# Mutating a minibinder against a Nocardia DUF2505 protein

The target was a DUF2505 domain-containing protein from Nocardia.

Target sequence: MAQKIRLISEFPFSAGELHGAMVSAEYWRARVAELDGPHAELSVRHDAGAVIATVSKPLAADRIPPRLSKAWPAGLRLDYSERWSPFVDGTARAEVRAAISAIGTMSGSYELRETADGCLCEYVVTVESGIPMAGRLIAGAFAKGVIEDSGAVDAFTERWLKSRGGVLPGGA

Starting binder: RRVFVRKDGKTLRIIVEEPGRTITIDKDGTSEEAFREAIEVVPLDDDDKTTLRRQFRELLAAE

Every structure and every effect on binding described here was predicted by computer, not measured.

## V41→F + P43→A

In the starting binder, helix residue V41 rested against the target's G140 and A143, and loop residue P43 against its I147. The mutant's predicted affinity came out far behind that of the start, which remained the current lead.

F41 kept only the G140 contact, and A43 had no stable partner. Glycine and alanine let a neighbouring helix come close, so there may have been too little room for a ring, though either mutation could have contributed.

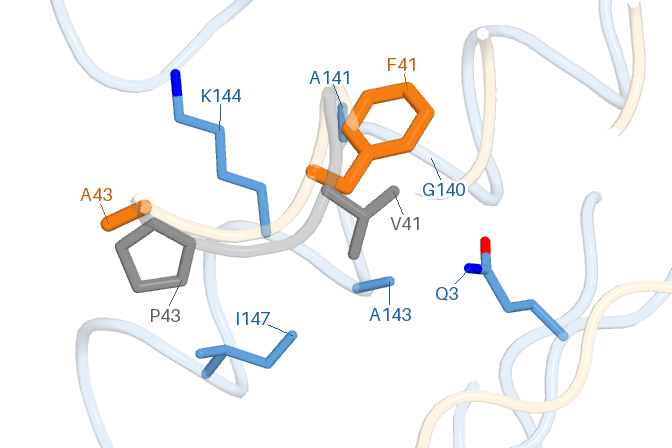
V41→F + P43→A near target G140, A143 and I147, with old side chains in gray, new ones in orange and target residues in blue. Only one of the repeated predictions is pictured each time, with dashes for its possible hydrogen bonds; some don't hold up in repeat predictions, and the text doesn't count them.

## T22→Y + D28→I

On the binder's third strand, T22 shared a backbone hydrogen bond with target I8, while D28 grazed target A2. This mutant lost predicted affinity.

Y22 kept the bond and leaned on I8, while I28 made no lasting contact. These contacts did not explain the loss.

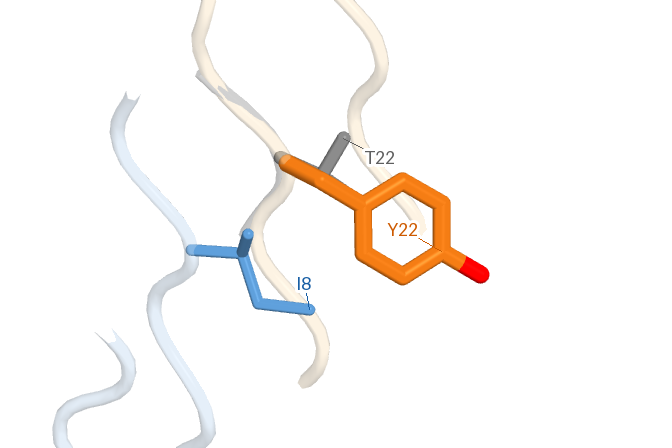
T22→Y beside target I8.

## T24→V + I25→Q

Along the same strand, T24 paired with the backbone of target R6, and I25 nestled against target I5 and I147. In sum, modelled binding moved in neither direction, and the lead stayed.

V24 preserved the pairing, Q25 hydrogen-bonded to target Q3, and binder V41 reached target K144. The new contacts may have offset the lost hydrophobic ones.

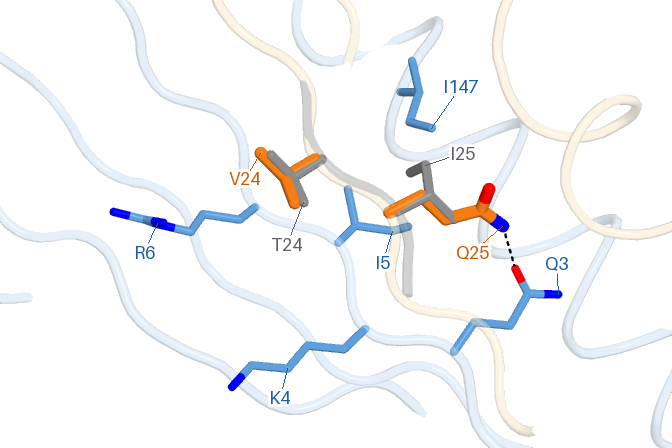
T24→V + I25→Q with target Q3, I5, R6 and I147.

## R21→Y + D26→E

Binder strand residue R21 hydrogen-bonded to target S150 and the backbone of I147, while D26 paired with the backbone of target K4. The mutant was expected to bind more weakly than the current lead.

Y21 lay against target S9 without arginine's bonds, whereas E26 stayed paired and added contact with K4. Losing arginine's long polar reach to the target helix was the likelier cause.

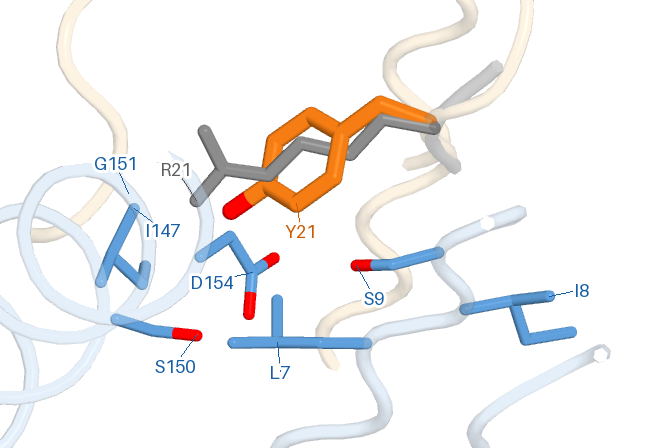
R21→Y among target S9, I147 and S150.

## G20→R + I25→V

G20, in a binder loop, made a backbone hydrogen bond with target E10, and I25 sat against target I5 and I147. Adding these mutations was predicted to make binding tighter, and the mutant became the current lead.

R20 kept the backbone bond and formed a salt bridge with target E158. V25 only skimmed the target, and binder R21 lost its bond to I147. The new charge pair plausibly outweighed those losses, although neither mutation was tested alone.

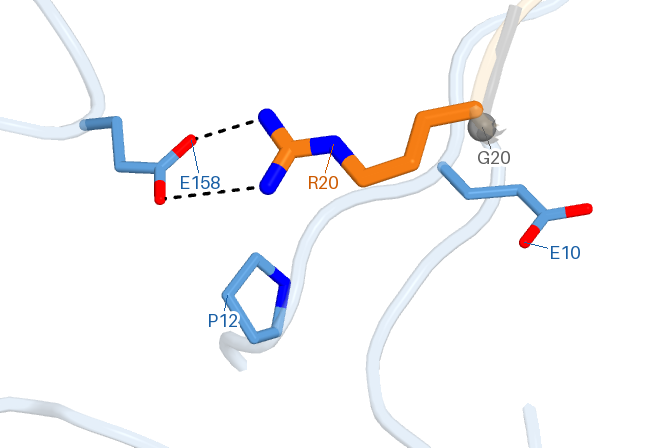
G20→R with target E10, P12 and E158.

## K27→F + V41→I

Binder strand residue K27 sat near the like charge of target R136, and V41 touched target A143. The computed verdict was a probable wash, so neither mutation was kept.

F27 met target M1 and A2, and I41 spanned target G140, A143 and K144. Isoleucine, branched and nonpolar like valine, seemed to fit, but broader contact brought no clear gain.

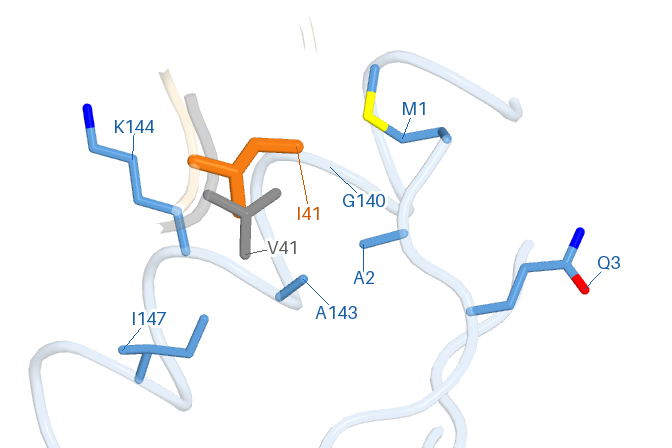
V41→I facing target G140, A143 and K144.

## R20→Y + V41→Y

The binder's R20 bridged to target E158, and its V41 rested on target A143. Set against the current lead, the mutant's predicted affinity came out behind.

Y20 retained the backbone bond to target E10 but lost the salt bridge, and Y41 shifted to target G140, as phenylalanine had. The missing charge and the bulky ring were both plausible causes.

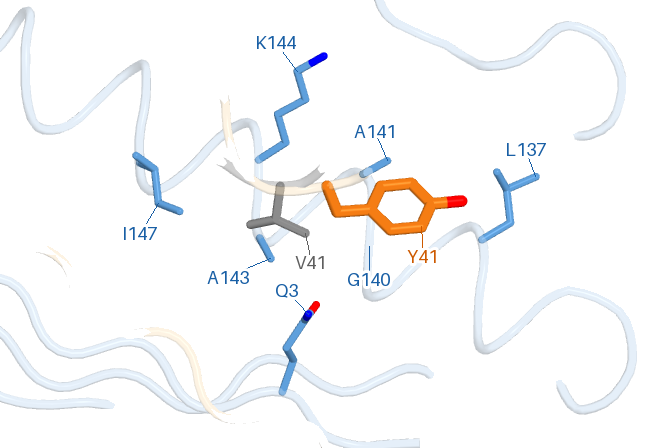
V41→Y against target G140, A143 and K144.

## D28→W + E37→Y

Binder D28 brushed target A2, and E37, on the first helix, formed a salt bridge with target R136. The mutant lost affinity in the prediction.

W28 found no stable partner, and Y37 lay against R136 without countering its charge. The broken salt bridge may have mattered, as may a large hydrophobic group left unused at position 28.

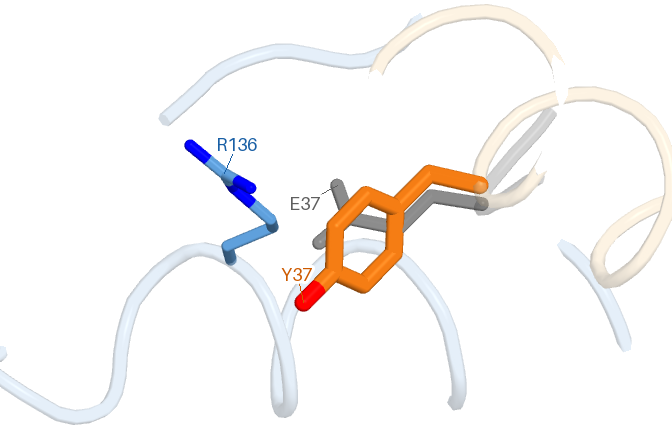
E37→Y beside target R136.

## E37→D + V42→A

Binder E37 paired with the charge of target R136, while loop residue V42 just reached target I147. Overall, predicted binding held level, and the lead was unchanged.

D37 maintained the salt bridge, and A42 stayed at the fringe of I147. A shorter acid apparently served about as well as glutamate.

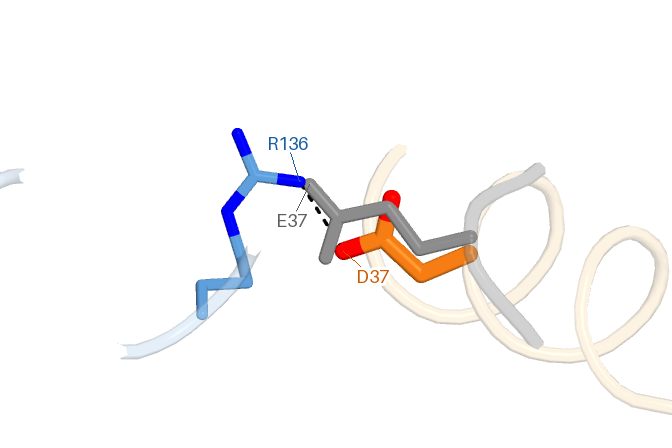
E37→D next to target R136.

## R21→F + V41→Q

In the current lead, R21 touched target S9 and hydrogen-bonded to target S150, while V41 contacted target A143. Weaker binding was expected from this mutant.

F21 settled on target L7 and S9 but could not bond to S150. Q41 left A143 for a hydrogen bond with target Q3. Each swap probably gave up suitable chemistry, polar at 21 and nonpolar at 41.

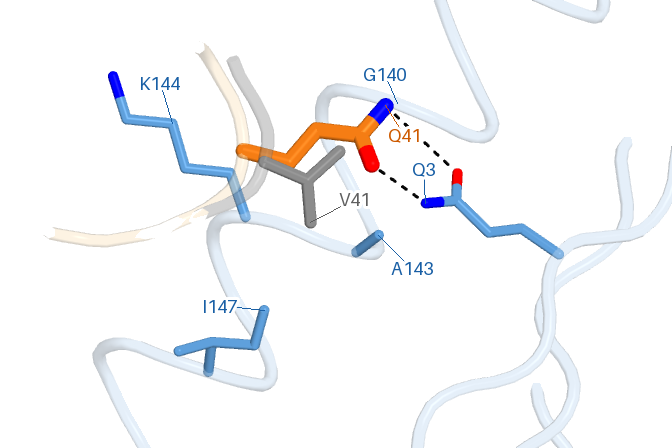
V41→Q with target Q3, G140 and A143.

## K27→F + D28→G

Binder K27 lay close to the positive target R136, and D28 had only glancing contact with target A2. Adding these mutations made little difference to modelled binding, and they were not carried forward.

F27 leaned on target Q3, G28 skimmed target M1 and A2, and binder V25 and V41 gained contacts. The like charges at 27 and 136 seemed to cost little.

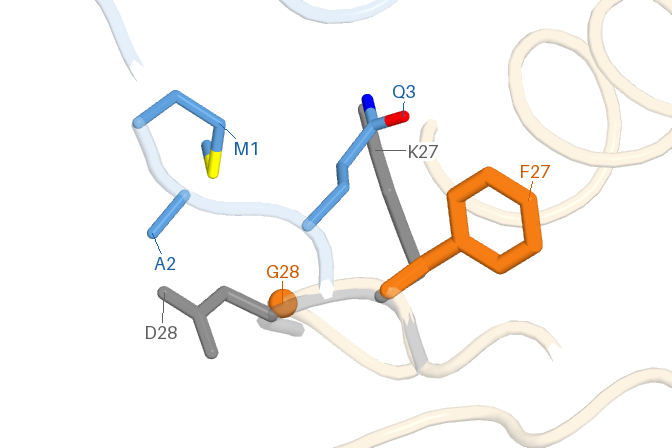
K27→F + D28→G near target M1, A2 and Q3.

## T24→S + P43→D

Binder T24 bonded to the backbone of target R6, and P43 now only grazed target I147. The prediction was a probable tie, leaving the lead in place.

S24 held the backbone bond, D43 had no steady partner, and binder K27 gained a hydrogen bond to target Q3. Neither threonine nor proline appeared essential here.

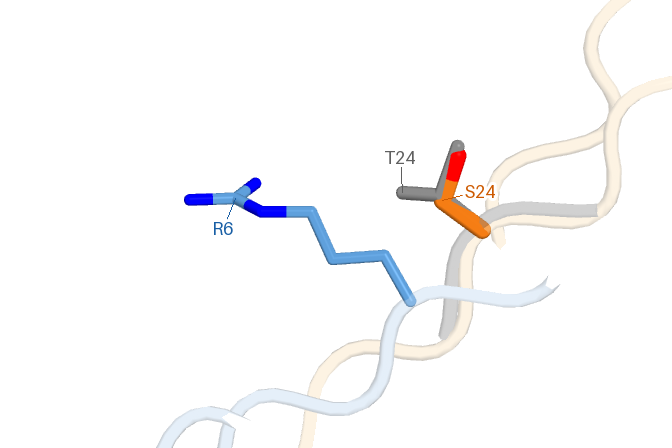
T24→S opposite target R6.

## E37→D + E40→D

On the binder's first helix, E37 bridged to target R136 and E40 lightly touched target K144. The mutant's computed affinity came out about even with that of the current lead, which was retained.

Both aspartates kept those contacts, suggesting again that an acid's exact length mattered little here.

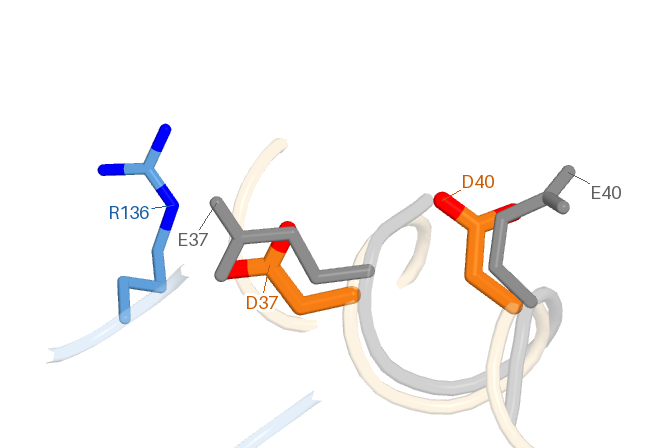
E37→D + E40→D with target R136.

## V41→R + P43→V

Binder V41 sat on target A143, with P43 at the edge of target I147. This mutant lost a great deal of predicted affinity.

R41 left A143 for target Q3 and G140, hydrogen-bonding to Q3, while V43 met target K144 and E148. A long, charged side chain probably suited the small patch poorly. Both of the large losses also replaced P43, however, so the mutations may have compounded each other.

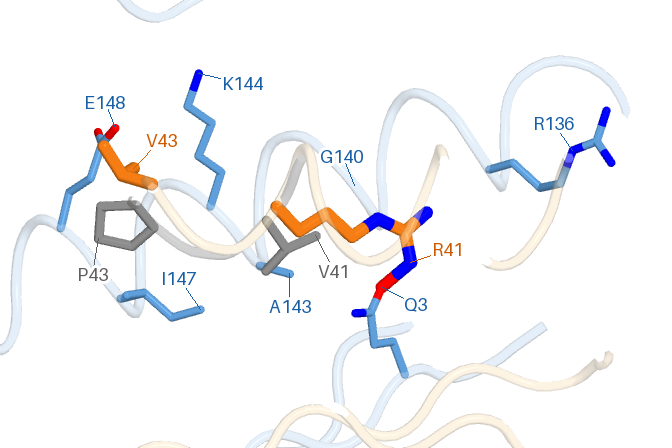
V41→R + P43→V among target Q3, G140, K144 and E148.

## R20→Y + T22→W

Binder R20 formed the salt bridge to target E158, and T22 paired with target I8. In short, the predicted direction for binding was downward.

Both backbone bonds survived and Y20 leaned on target E10, but the salt bridge was gone. That loss was shared by both R20→Y mutants, pointing to the charge, though an aromatic residue at 22 had also accompanied an earlier decline.

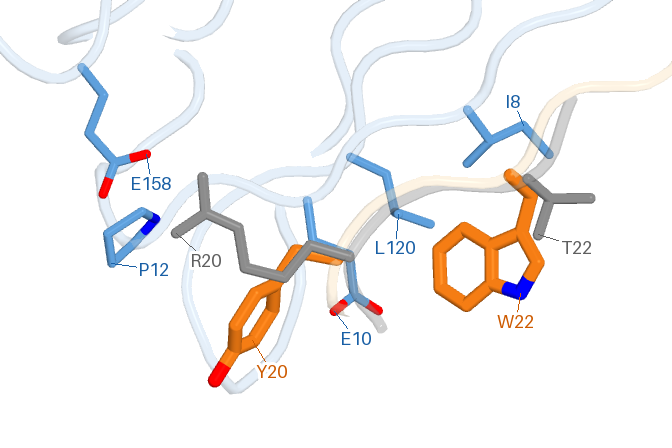
R20→Y + T22→W with target I8, E10 and E158.

## D26→E + E37→D

Binder D26 bonded to the backbone of target K4, and E37 engaged target R136. The mutant was expected to bind on par with the current lead and was not adopted.

Both interactions persisted, and E26 added contact with K4. This tolerance suggested that R21→Y had driven the earlier loss alongside D26→E.

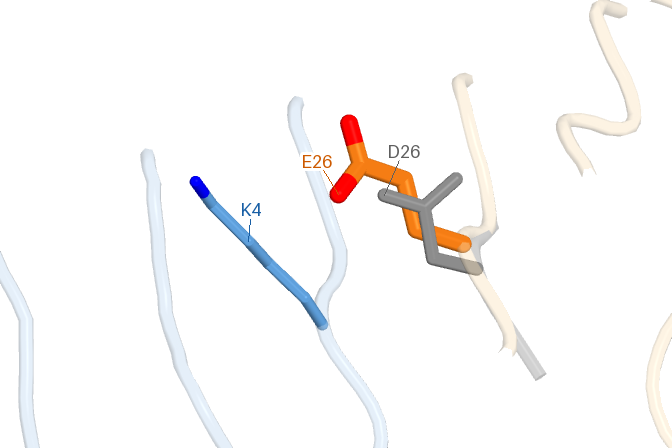
D26→E beside target K4.

## T22→L + K27→Q

Binder T22 paired with target I8, and K27 sat near target R136. Adding these mutations left predicted binding about the same, so the lead stood.

L22 kept the backbone bond and rested on I8, while Q27 hydrogen-bonded to target Q3. Position 22 seemed to contribute mainly through its backbone, with no evident reward for added bulk.

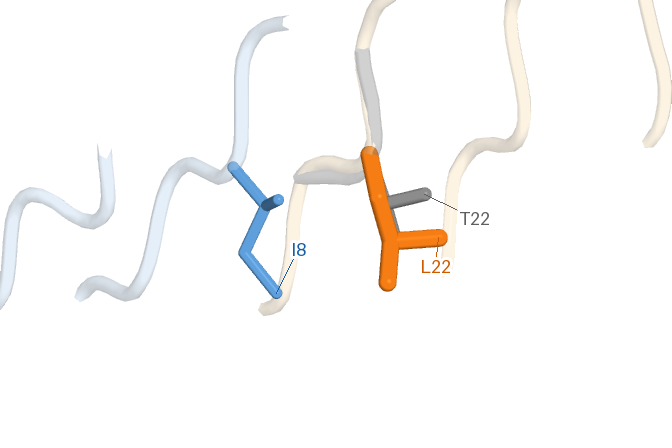
T22→L alongside target I8.

## D26→Y + E33→Q

Binder D26 paired with the backbone of target K4, and helix residue E33 made a salt bridge with target R136. The computed verdict was a probable improvement, and this mutant became the current lead.

Y26 kept the pairing, added a backbone hydrogen bond to target Q3 and lay across target K4, I5 and R6. Q33 let go of R136, while binder R21 regained its bond to target I147 and V41 added target Q3 and G140. A ring can cover the long nonpolar stems of lysine and arginine, which may explain the gain, but E33→Q could have contributed too.

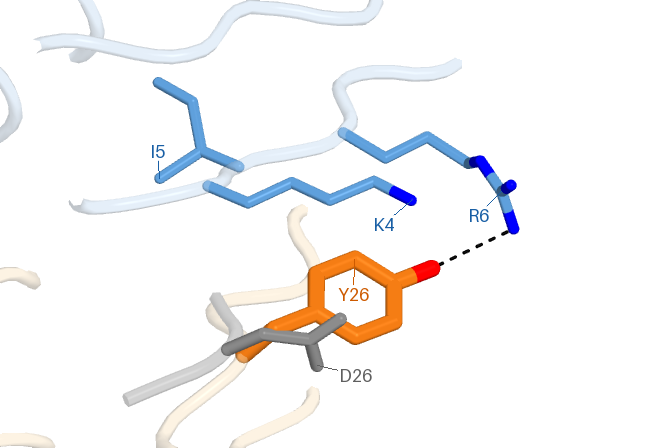
D26→Y with target K4, I5 and R6.

## G20→R + I25→V + D26→Y + E33→Q

The best design overall carried these four mutations. It had a confidently modelled interface and was predicted to bind better than the start.

Final binder: RRVFVRKDGKTLRIIVEEPRRTITVYKDGTSEQAFREAIEVVPLDDDDKTTLRRQFRELLAAE

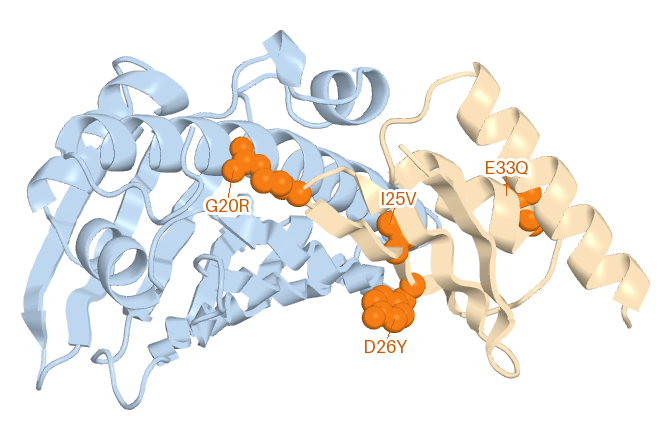
The whole final complex, with the target in pale blue, the binder in pale orange and side chains that differ from the start as orange spheres.

## What this target wants from a binder

The predictions favored a binder strand paired along the target's strand, with the backbones of binder positions 20, 22, 24 and 26 bonded to target E10, I8, R6 and K4. On that frame, they favored arginine at 20 to meet target E158, arginine at 21 to bond with target S150 and I147, and tyrosine at 26 to cover target K4 to R6. Binder I23, never mutated, supplied hydrophobic contact with target L7 and I147.

On the binder's helix, they favored an acid of either length at 37 for target R136, and valine or isoleucine at 41 against target G140 and A143. Binder positions 24, 25 and 27 were tolerant, and the salt bridge from 33 appeared dispensable.

Because mutations came in pairs, each preference remains an inference. The predictions argued against aromatics at binder positions 20 to 22, large hydrophobic residues at 28, losing the acid at 37 and, most consistently, aromatic or long polar side chains at 41.